# A nanobody against a hemoglobin-like flavoprotein from Roseobacteraceae

An arginine on one of the target's helices stands out at this site, its charged tip met by tyrosine, asparagine and glutamate side chains from the starting nanobody. The target is a hemoglobin-like flavoprotein from Roseobacteraceae, possibly just one domain of it. Every structure and binding outcome here is a computer prediction, and nothing has been measured.

Target sequence: MPPEQITIVQKSFQKVFLQKAEIANAFYEHLFASMPSARGMFQNDMQQQKEMFATMLVMTVRLLNRQDELAEVAKRLVLVHGRFGVTKDQFLLAGDAVVRALRDVLAEEFTPEVDAAWQQATQELVSRVAVMLPD

Starting nanobody: QVQLQESGGGLVQAGGSLRLSCAASGSLVSKLVIGWYRQAPGKQRELVAVIFPAAIKYADSVKGRFTISRDNAKNTVYLQMDSLRPEDTAVYYCNAFDLLKKLVEYWGQGTQVTVSS

Folding the sequences together gives this model.
């Protein structure tokens, strides 16, 4: 990923860092809209799940310029999603839900340039994870 | 850093019940992804059940018979095994990792479960 696009992602996320709970809420709304069966995967308090998602998102964004550490995050995502039985296609839907959530929260600041940067960042991480998940 | 100690295995008749315990130290079970695996002689280790912060997954072969649960006060994860069958005979292992930290998987030493017909 070009360093310029990494900077765009990190700077745009910095503007909404205090709204990470809103990003998590929007993410699960989009995920469940695109994959209704995902609602049945969660049997515990969704607040804890949303907090964990937000923490992982913050960490991943901060590591975009650290390829060795980003690869390590990808391994954790593969382990968790693989053990739960998430397929490549299901993980792709989750990636799309992330971008949609950022669009909701960034609103007017989600310019075509910011959109393109988030699409690229999400595609690179999702590709690393998806190739290790079952069909 | 994290240590896992399994207990509760033993000999039981088919149709009986056992509860396995996985006591953790060095980290809180509420922060860990914790799973039970089993290995019968001459077979590969297989997933039995895993508990995530917000989700639980069971192998199809144990759904409806086994229940995984977490006791945060005792820092312990349990596997309640009901309606046991001879094919459940195996060494059962506890596994854990922290999703929010550098990936390190921890394993217990295992506990033997033997189900007689």
């Amino acid at each position: 990923m070009p360093p310029e696009q990494i900077t765009i992602v990190q700077k745009s996320f910095q503007k909404v860092f205090l709204q990470k709970a809103e990003i998590a809420n929007a993410f699960y709304e989009h995920l469940f809209a695109s994959m209704p069966s995902a609602r049945g995967m969660f049997q515990n308090d969704m607040q804890q799940q949303k907090e964990m998602f937000a923490t992982m998102l913050v960490m991943t964004v901060r590591l975009l310029n650290r390829q060795d550490e980003l690869a390590e995050v990808a391994k954790r995502l593969v382990l968790v999603h693989g053990r739960f039985g998430v397929t490549k296609d299901q993980f792709l839907l989750a990636g799309d839900a992330v971008v949609r959530a950022l669009r909701d929260v960034l609103a007017e600041e989600f310019t075509p340039e910011v959109d393109a940067a988030w699409q690229q960042a999400t595609q690179e991480l999702v590709s690393r994870v998806a190739v290790m998940l079952p069909d | 850093q994290v240590q896992l100690q399994e207990s509760g295995g033993g000999l039981v008749q088919a149709g009986g019940s056992l509860r396995l315990s996985c006591a953790a130290s060095g980290s809180l079970v509420s922060k860990l992804v914790i799973g039970w695996y089993r290995q019968a002689p001459g077979k590969q280790r297989e997933l039995v059940a895993v508990i995530f912060p917000a989700a639980i997954k069971y192998a199809d072969s144990v759904k409806g018979r086994f229940t995984i649960s977490r006791d945060n006060a005792k820092n312990t994860v349990y596997l309640q095994m009901d309606s046991l069958r001879p094919e459940d005979t195996a060494v059962y292992y506890c596994n854990a990792f922290d999703l929010l930290k550098k990936l390190v998987e921890y394993w217990g030493q295992g506990t033997q479960v033997t189900v007689s017909s």

That arginine is the target's Arg83. Residues are numbered sequentially along each chain, without an antibody numbering scheme. Each round mutates the nanobody and compares it with the reference, the best design so far.

## Round 1: p.Ala54Ser

The modelled interface after p.Ala54Ser is plausibly less stable, so the starting design remains the reference. In CDR2, Ala54 forms backbone-to-backbone hydrogen bonds with the target's Gln43 and Asn44 and rests against its Gln49. The serine variant cannot be placed reliably. Perhaps a hydroxyl is awkward where the two main chains come so close.

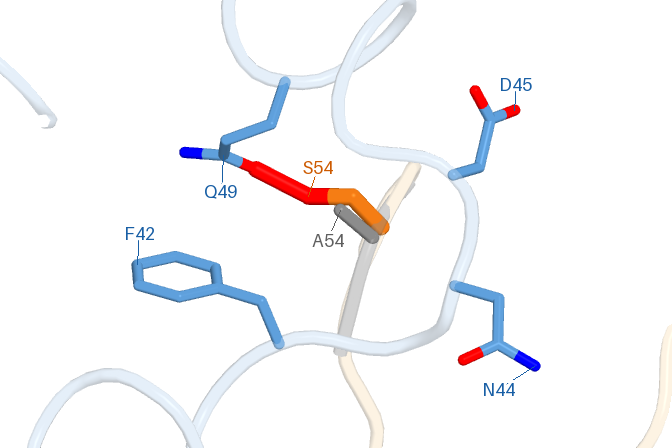
The p.Ala54Ser mutation near target Phe42, Asn44, Asp45 and Gln49, with the old side chain gray, the new one orange and target residues blue. Each close-up shows one of several predicted models, with close polar atoms joined by dashes; a bond that most other predictions lack is treated as absent in the text.

## Round 2: p.Leu28Ser

Swap in p.Leu28Ser and the nanobody is predicted to bind much like the reference, which stays in place. Neither leucine nor serine at this CDR1 position makes lasting contact with the target, which probably explains the indifference.

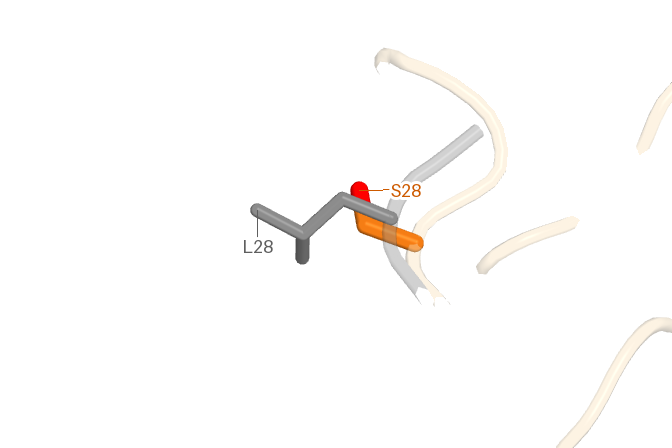
The p.Leu28Ser mutation, with no target residue near enough to draw.

## Round 3: p.Phe97Val

Compared with the reference, the nanobody carrying p.Phe97Val shows a large gain in predicted affinity and becomes the new reference. In CDR3, Phe97 lies across the target's Leu79, Val80 and Arg83, whereas valine reaches only Leu79.

Other binder residues move in: Val33 meets target Val80, Leu47 meets target Arg83, and Val50 meets target Phe84. In exchange, binder Phe52 leaves target Val80, and the hydrogen bonds from binder Ala54 and Lys57 to the backbones of target Asn44 and Phe84, respectively, disappear. My reading is that the ring props the surfaces apart, and a smaller hydrophobic group lets the nanobody settle against the helix.

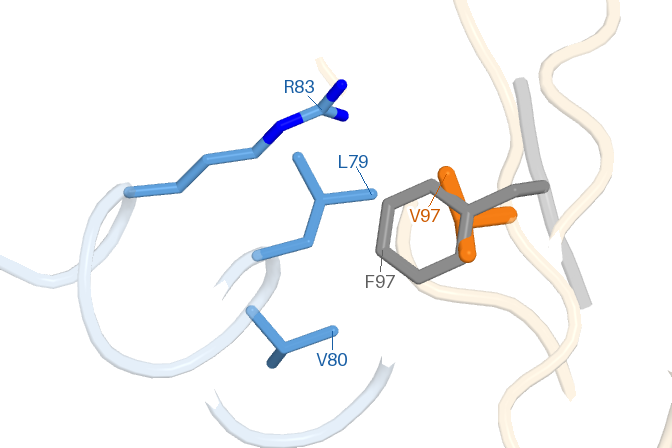
The p.Phe97Val mutation beside target Leu79, Val80 and Arg83.

## Round 4: p.Asp98Glu

Incorporating p.Asp98Glu is expected to reduce affinity sharply, and the mutation is dropped. Asp98 in CDR3 only grazes the target's Arg76, yet lengthening it by a methylene leaves the binding mode uncertain. The contacts do not explain this, though aspartate may help shape the loop.

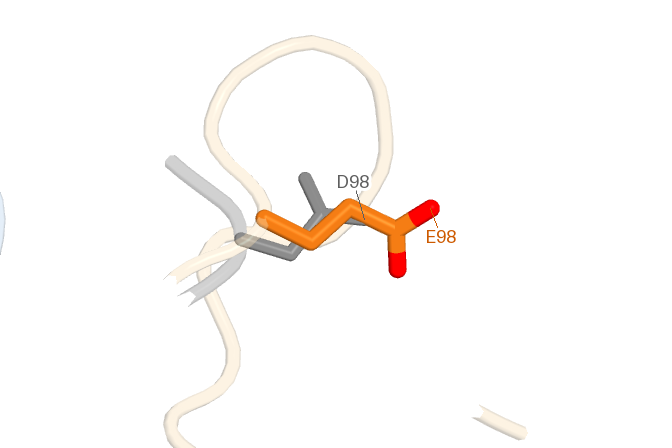
The p.Asp98Glu mutation, with no target residue within drawing range.

## Round 5: p.Lys57Tyr

Predicted affinity for the p.Lys57Tyr variant falls steeply, and the reference is unchanged. Lys57 in CDR2 leans on the target's Phe84. Tyrosine might seem a natural partner for that ring, but no dependable arrangement of the complex emerges. A rigid, neutral ring may fit poorly where a flexible, charged chain lies.

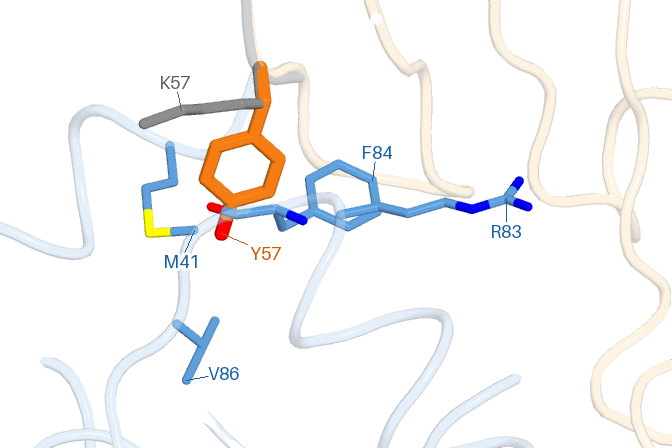
The p.Lys57Tyr variant laid onto the earlier design's pose, near target Met41, Arg83, Phe84 and Val86.

## Round 6: p.Ala54Ser

With p.Ala54Ser, now on the Val97 background, the modelled interface is plausibly far less stable, and alanine stays. Here Ala54 nestles among the target's Phe42, Met46 and Gln49, and its backbone hydrogen-bonds to the target's Gln43 and Gln49. Serine again leaves the placement unresolved, suggesting that this snug, partly hydrophobic niche prefers a plain methyl group.

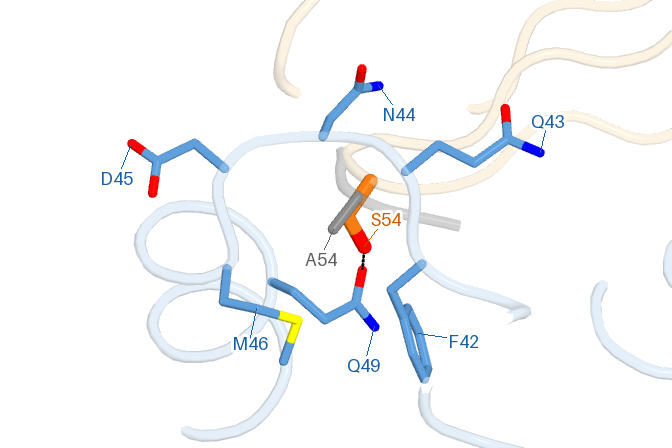
The p.Ala54Ser mutation among target Phe42, Gln43, Asn44, Asp45, Met46 and Gln49.

## Round 7: p.Lys102Tyr

Swap in p.Lys102Tyr and the nanobody ends up a much weaker predicted binder, so lysine is kept. This CDR3 lysine only brushes the target's Glu72 and Arg76, and the tyrosine variant finds no convincing position. Losing a positive charge near target Glu72 could matter, but such light contacts hardly account for the size of the drop.

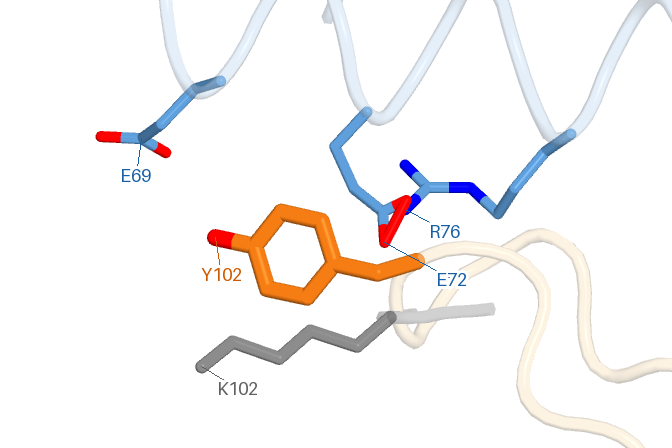
The p.Lys102Tyr variant superimposed on the earlier design's pose, with target Glu69, Glu72 and Arg76.

## Round 8: p.Leu103Asp

Against the reference, the nanobody carrying p.Leu103Asp shows a heavy loss of computed affinity and is set aside. Leu103 in CDR3 covers the target's Arg76 and Leu79, while its backbone hydrogen-bonds to target Glu72. With aspartate, the complex is poorly defined. A short carboxylate presumably cannot replace that hydrophobic cover, and target Glu72 may repel it.

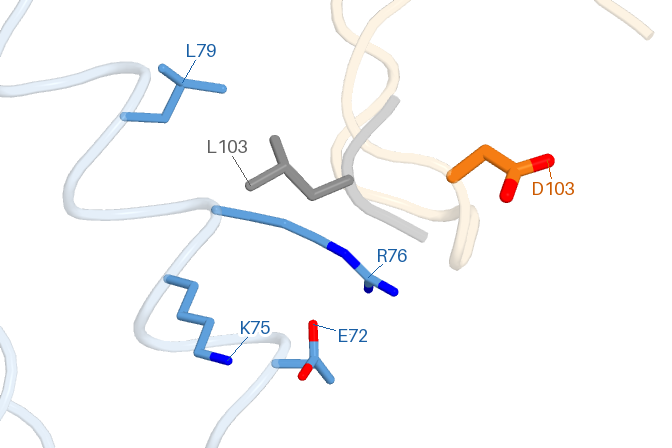
The p.Leu103Asp mutation alongside target Glu72, Lys75, Arg76 and Leu79.

## Round 9: p.Lys101Arg

Incorporating p.Lys101Arg is predicted to cut affinity severely, so the reference holds. Lys101 in CDR3 binds the target's Arg76 through a backbone hydrogen bond, which arginine could in principle keep. Even so, the variant has no trustworthy fit. The contacts leave this unexplained, although a bulkier cation beside the target's arginine may be unwelcome.

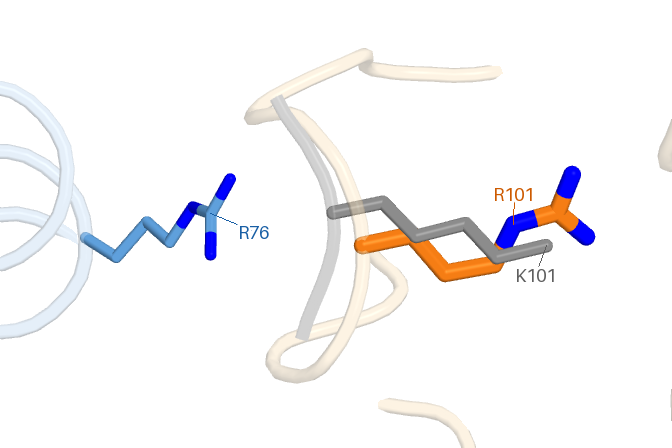
The p.Lys101Arg mutation next to target Arg76.

## Round 10: p.Lys57Arg

Predicted affinity for the p.Lys57Arg variant goes down, and it is not carried forward. Arginine keeps lysine's contact with the target's Phe84, reaches target Gly85 and hydrogen-bonds to the backbone of target Arg83. These additions bring no net benefit. Taken with tyrosine, the result suggests that bulk is costly here, with the flexible, charged arginine the better tolerated of the two.

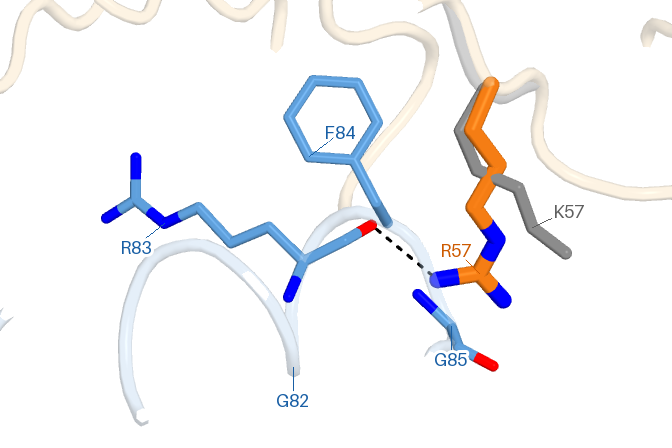
The p.Lys57Arg mutation beside target Gly82, Arg83, Phe84 and Gly85.

## Round 11: p.Glu105Asp

After p.Glu105Asp, the computed interface is plausibly much less stable, and glutamate is retained. Glu105 in CDR3 runs past the target's Leu79 to form a salt bridge with its Arg83. The aspartate variant cannot be docked with any assurance. It has the same charge, so the likely problem is reach.

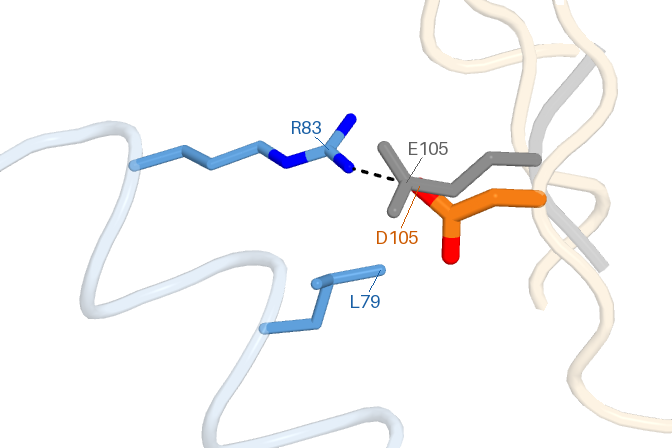
The p.Glu105Asp mutation with target Leu79 and Arg83.

## Round 12: p.Ser30Gly

Swap in p.Ser30Gly and the modelled nanobody binds far more weakly, leaving the reference as it is. Ser30 in CDR1 just skims the target's Gln48, and glycine makes no persistent contact. Elsewhere, binder Ala54 gains contact and a backbone hydrogen bond with target Asn44, while binder Leu103 loses its bond to target Glu72. Glycine may loosen CDR1 and shift the whole nanobody, though that is inference.

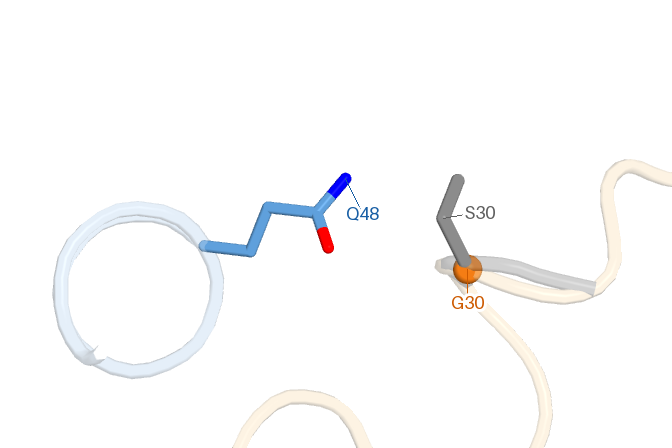
The p.Ser30Gly mutation near target Gln48.

## Round 13: p.Ile56Leu

Relative to the reference, the nanobody carrying p.Ile56Leu shows a gain in predicted affinity, and it takes over as the reference, with Val97 retained. Both isomers at this CDR2 position form a backbone-to-backbone hydrogen bond with the target's Met41 and lie against its Gln43. The contacts therefore do not explain the gain. Moving the branch point away from the main chain may ease the local fit.

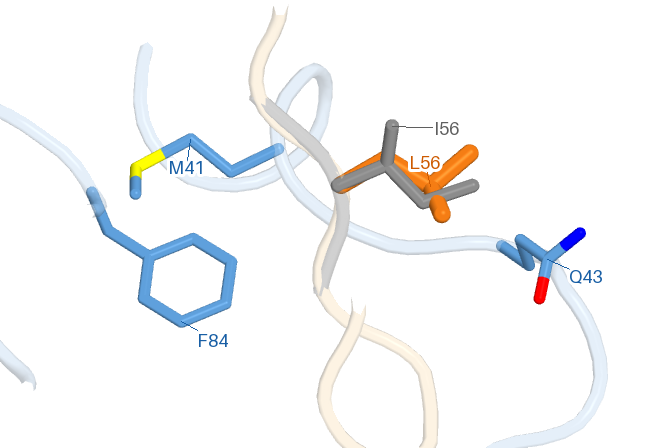
The p.Ile56Leu mutation with target Met41, Gln43 and Phe84.

## Round 14: p.Ala54Ser

Incorporating p.Ala54Ser alongside Leu56 is expected to lower affinity greatly, and the mutation is discarded. Ala54 still touches the target's Met46, and its backbone bonds to target Gln43 and Gln49. Serine once more gives no credible complex. The same direction on three backgrounds points to a local dislike of the hydroxyl.

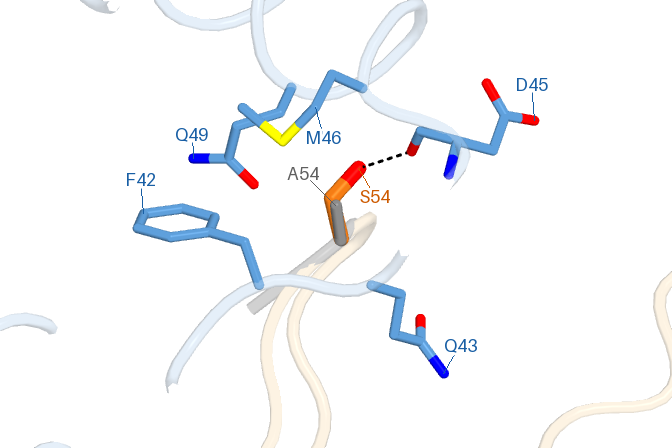
The p.Ala54Ser mutation surrounded by target Phe42, Gln43, Asp45, Met46 and Gln49.

## Round 15: p.Lys57Tyr

Predicted affinity for p.Lys57Tyr on the Leu56 background drops a long way, so lysine remains. Lys57 still rests on the target's Phe84, and the tyrosine variant's orientation is again uncertain. The neighbouring leucine apparently does nothing to accommodate a ring.

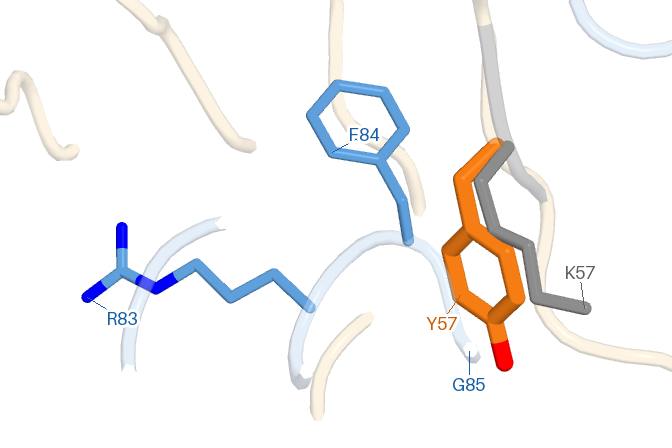
The p.Lys57Tyr variant overlaid on the earlier design's pose, near target Arg83, Phe84 and Gly85.

## Round 16: p.Leu99Asn

The modelled interface after p.Leu99Asn is plausibly far less stable, and the reference stands. Leu99 in CDR3 fits among the target's Met56, Arg76 and Val80, with a backbone hydrogen bond to that arginine. The asparagine variant has no well-defined placement. Although similar in size, its amide would probably shed water without finding good partners in this largely hydrophobic patch.

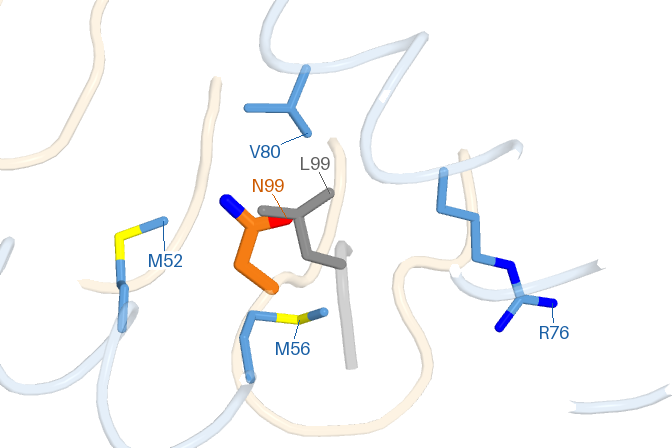
The p.Leu99Asn mutation among target Met52, Met56, Arg76 and Val80.

## What this target wants

The best design carries p.Phe97Val and p.Ile56Leu. Its interface is modelled with confidence, and it is predicted to bind far better than the starting nanobody.

Final nanobody: QVQLQESGGGLVQAGGSLRLSCAASGSLVSKLVIGWYRQAPGKQRELVAVIFPAALKYADSVKGRFTISRDNAKNTVYLQMDSLRPEDTAVYYCNAVDLLKKLVEYWGQGTQVTVSS

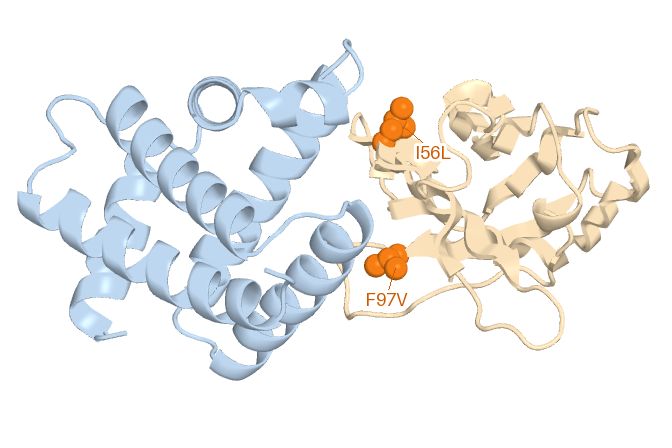
The whole final complex, with the target pale blue, the binder pale orange and the side chains that differ from the start as orange spheres.

The predictions favor a close hydrophobic fit along the target's helices. That means a compact valine at binder position 97 against target Leu79, leaving room for binder Val33, Leu47 and Val50, and leucines at binder positions 99 and 103. Binder Phe52, Pro53 and Leu100 add cover around target Met52, though none is varied here.

At target Arg83, they favor the full reach of binder Glu105, accompanied by hydrogen bonds from the untested Tyr37 and Asn95. In CDR2, they favor a small, nonpolar Ala54 and a leucine at 56, both bonding main chain to main chain with the target, and a slender Lys57 against target Phe84.

The changes to avoid, by these predictions, are polar replacements at binder positions 54, 99 and 103, bulkier groups at 57 and 97, and a shorter acid at 105. Binder Ser30, Asp98, Lys101 and Lys102 also seem best left alone despite their sparse contacts, since even conservative mutations can carry a large predicted cost.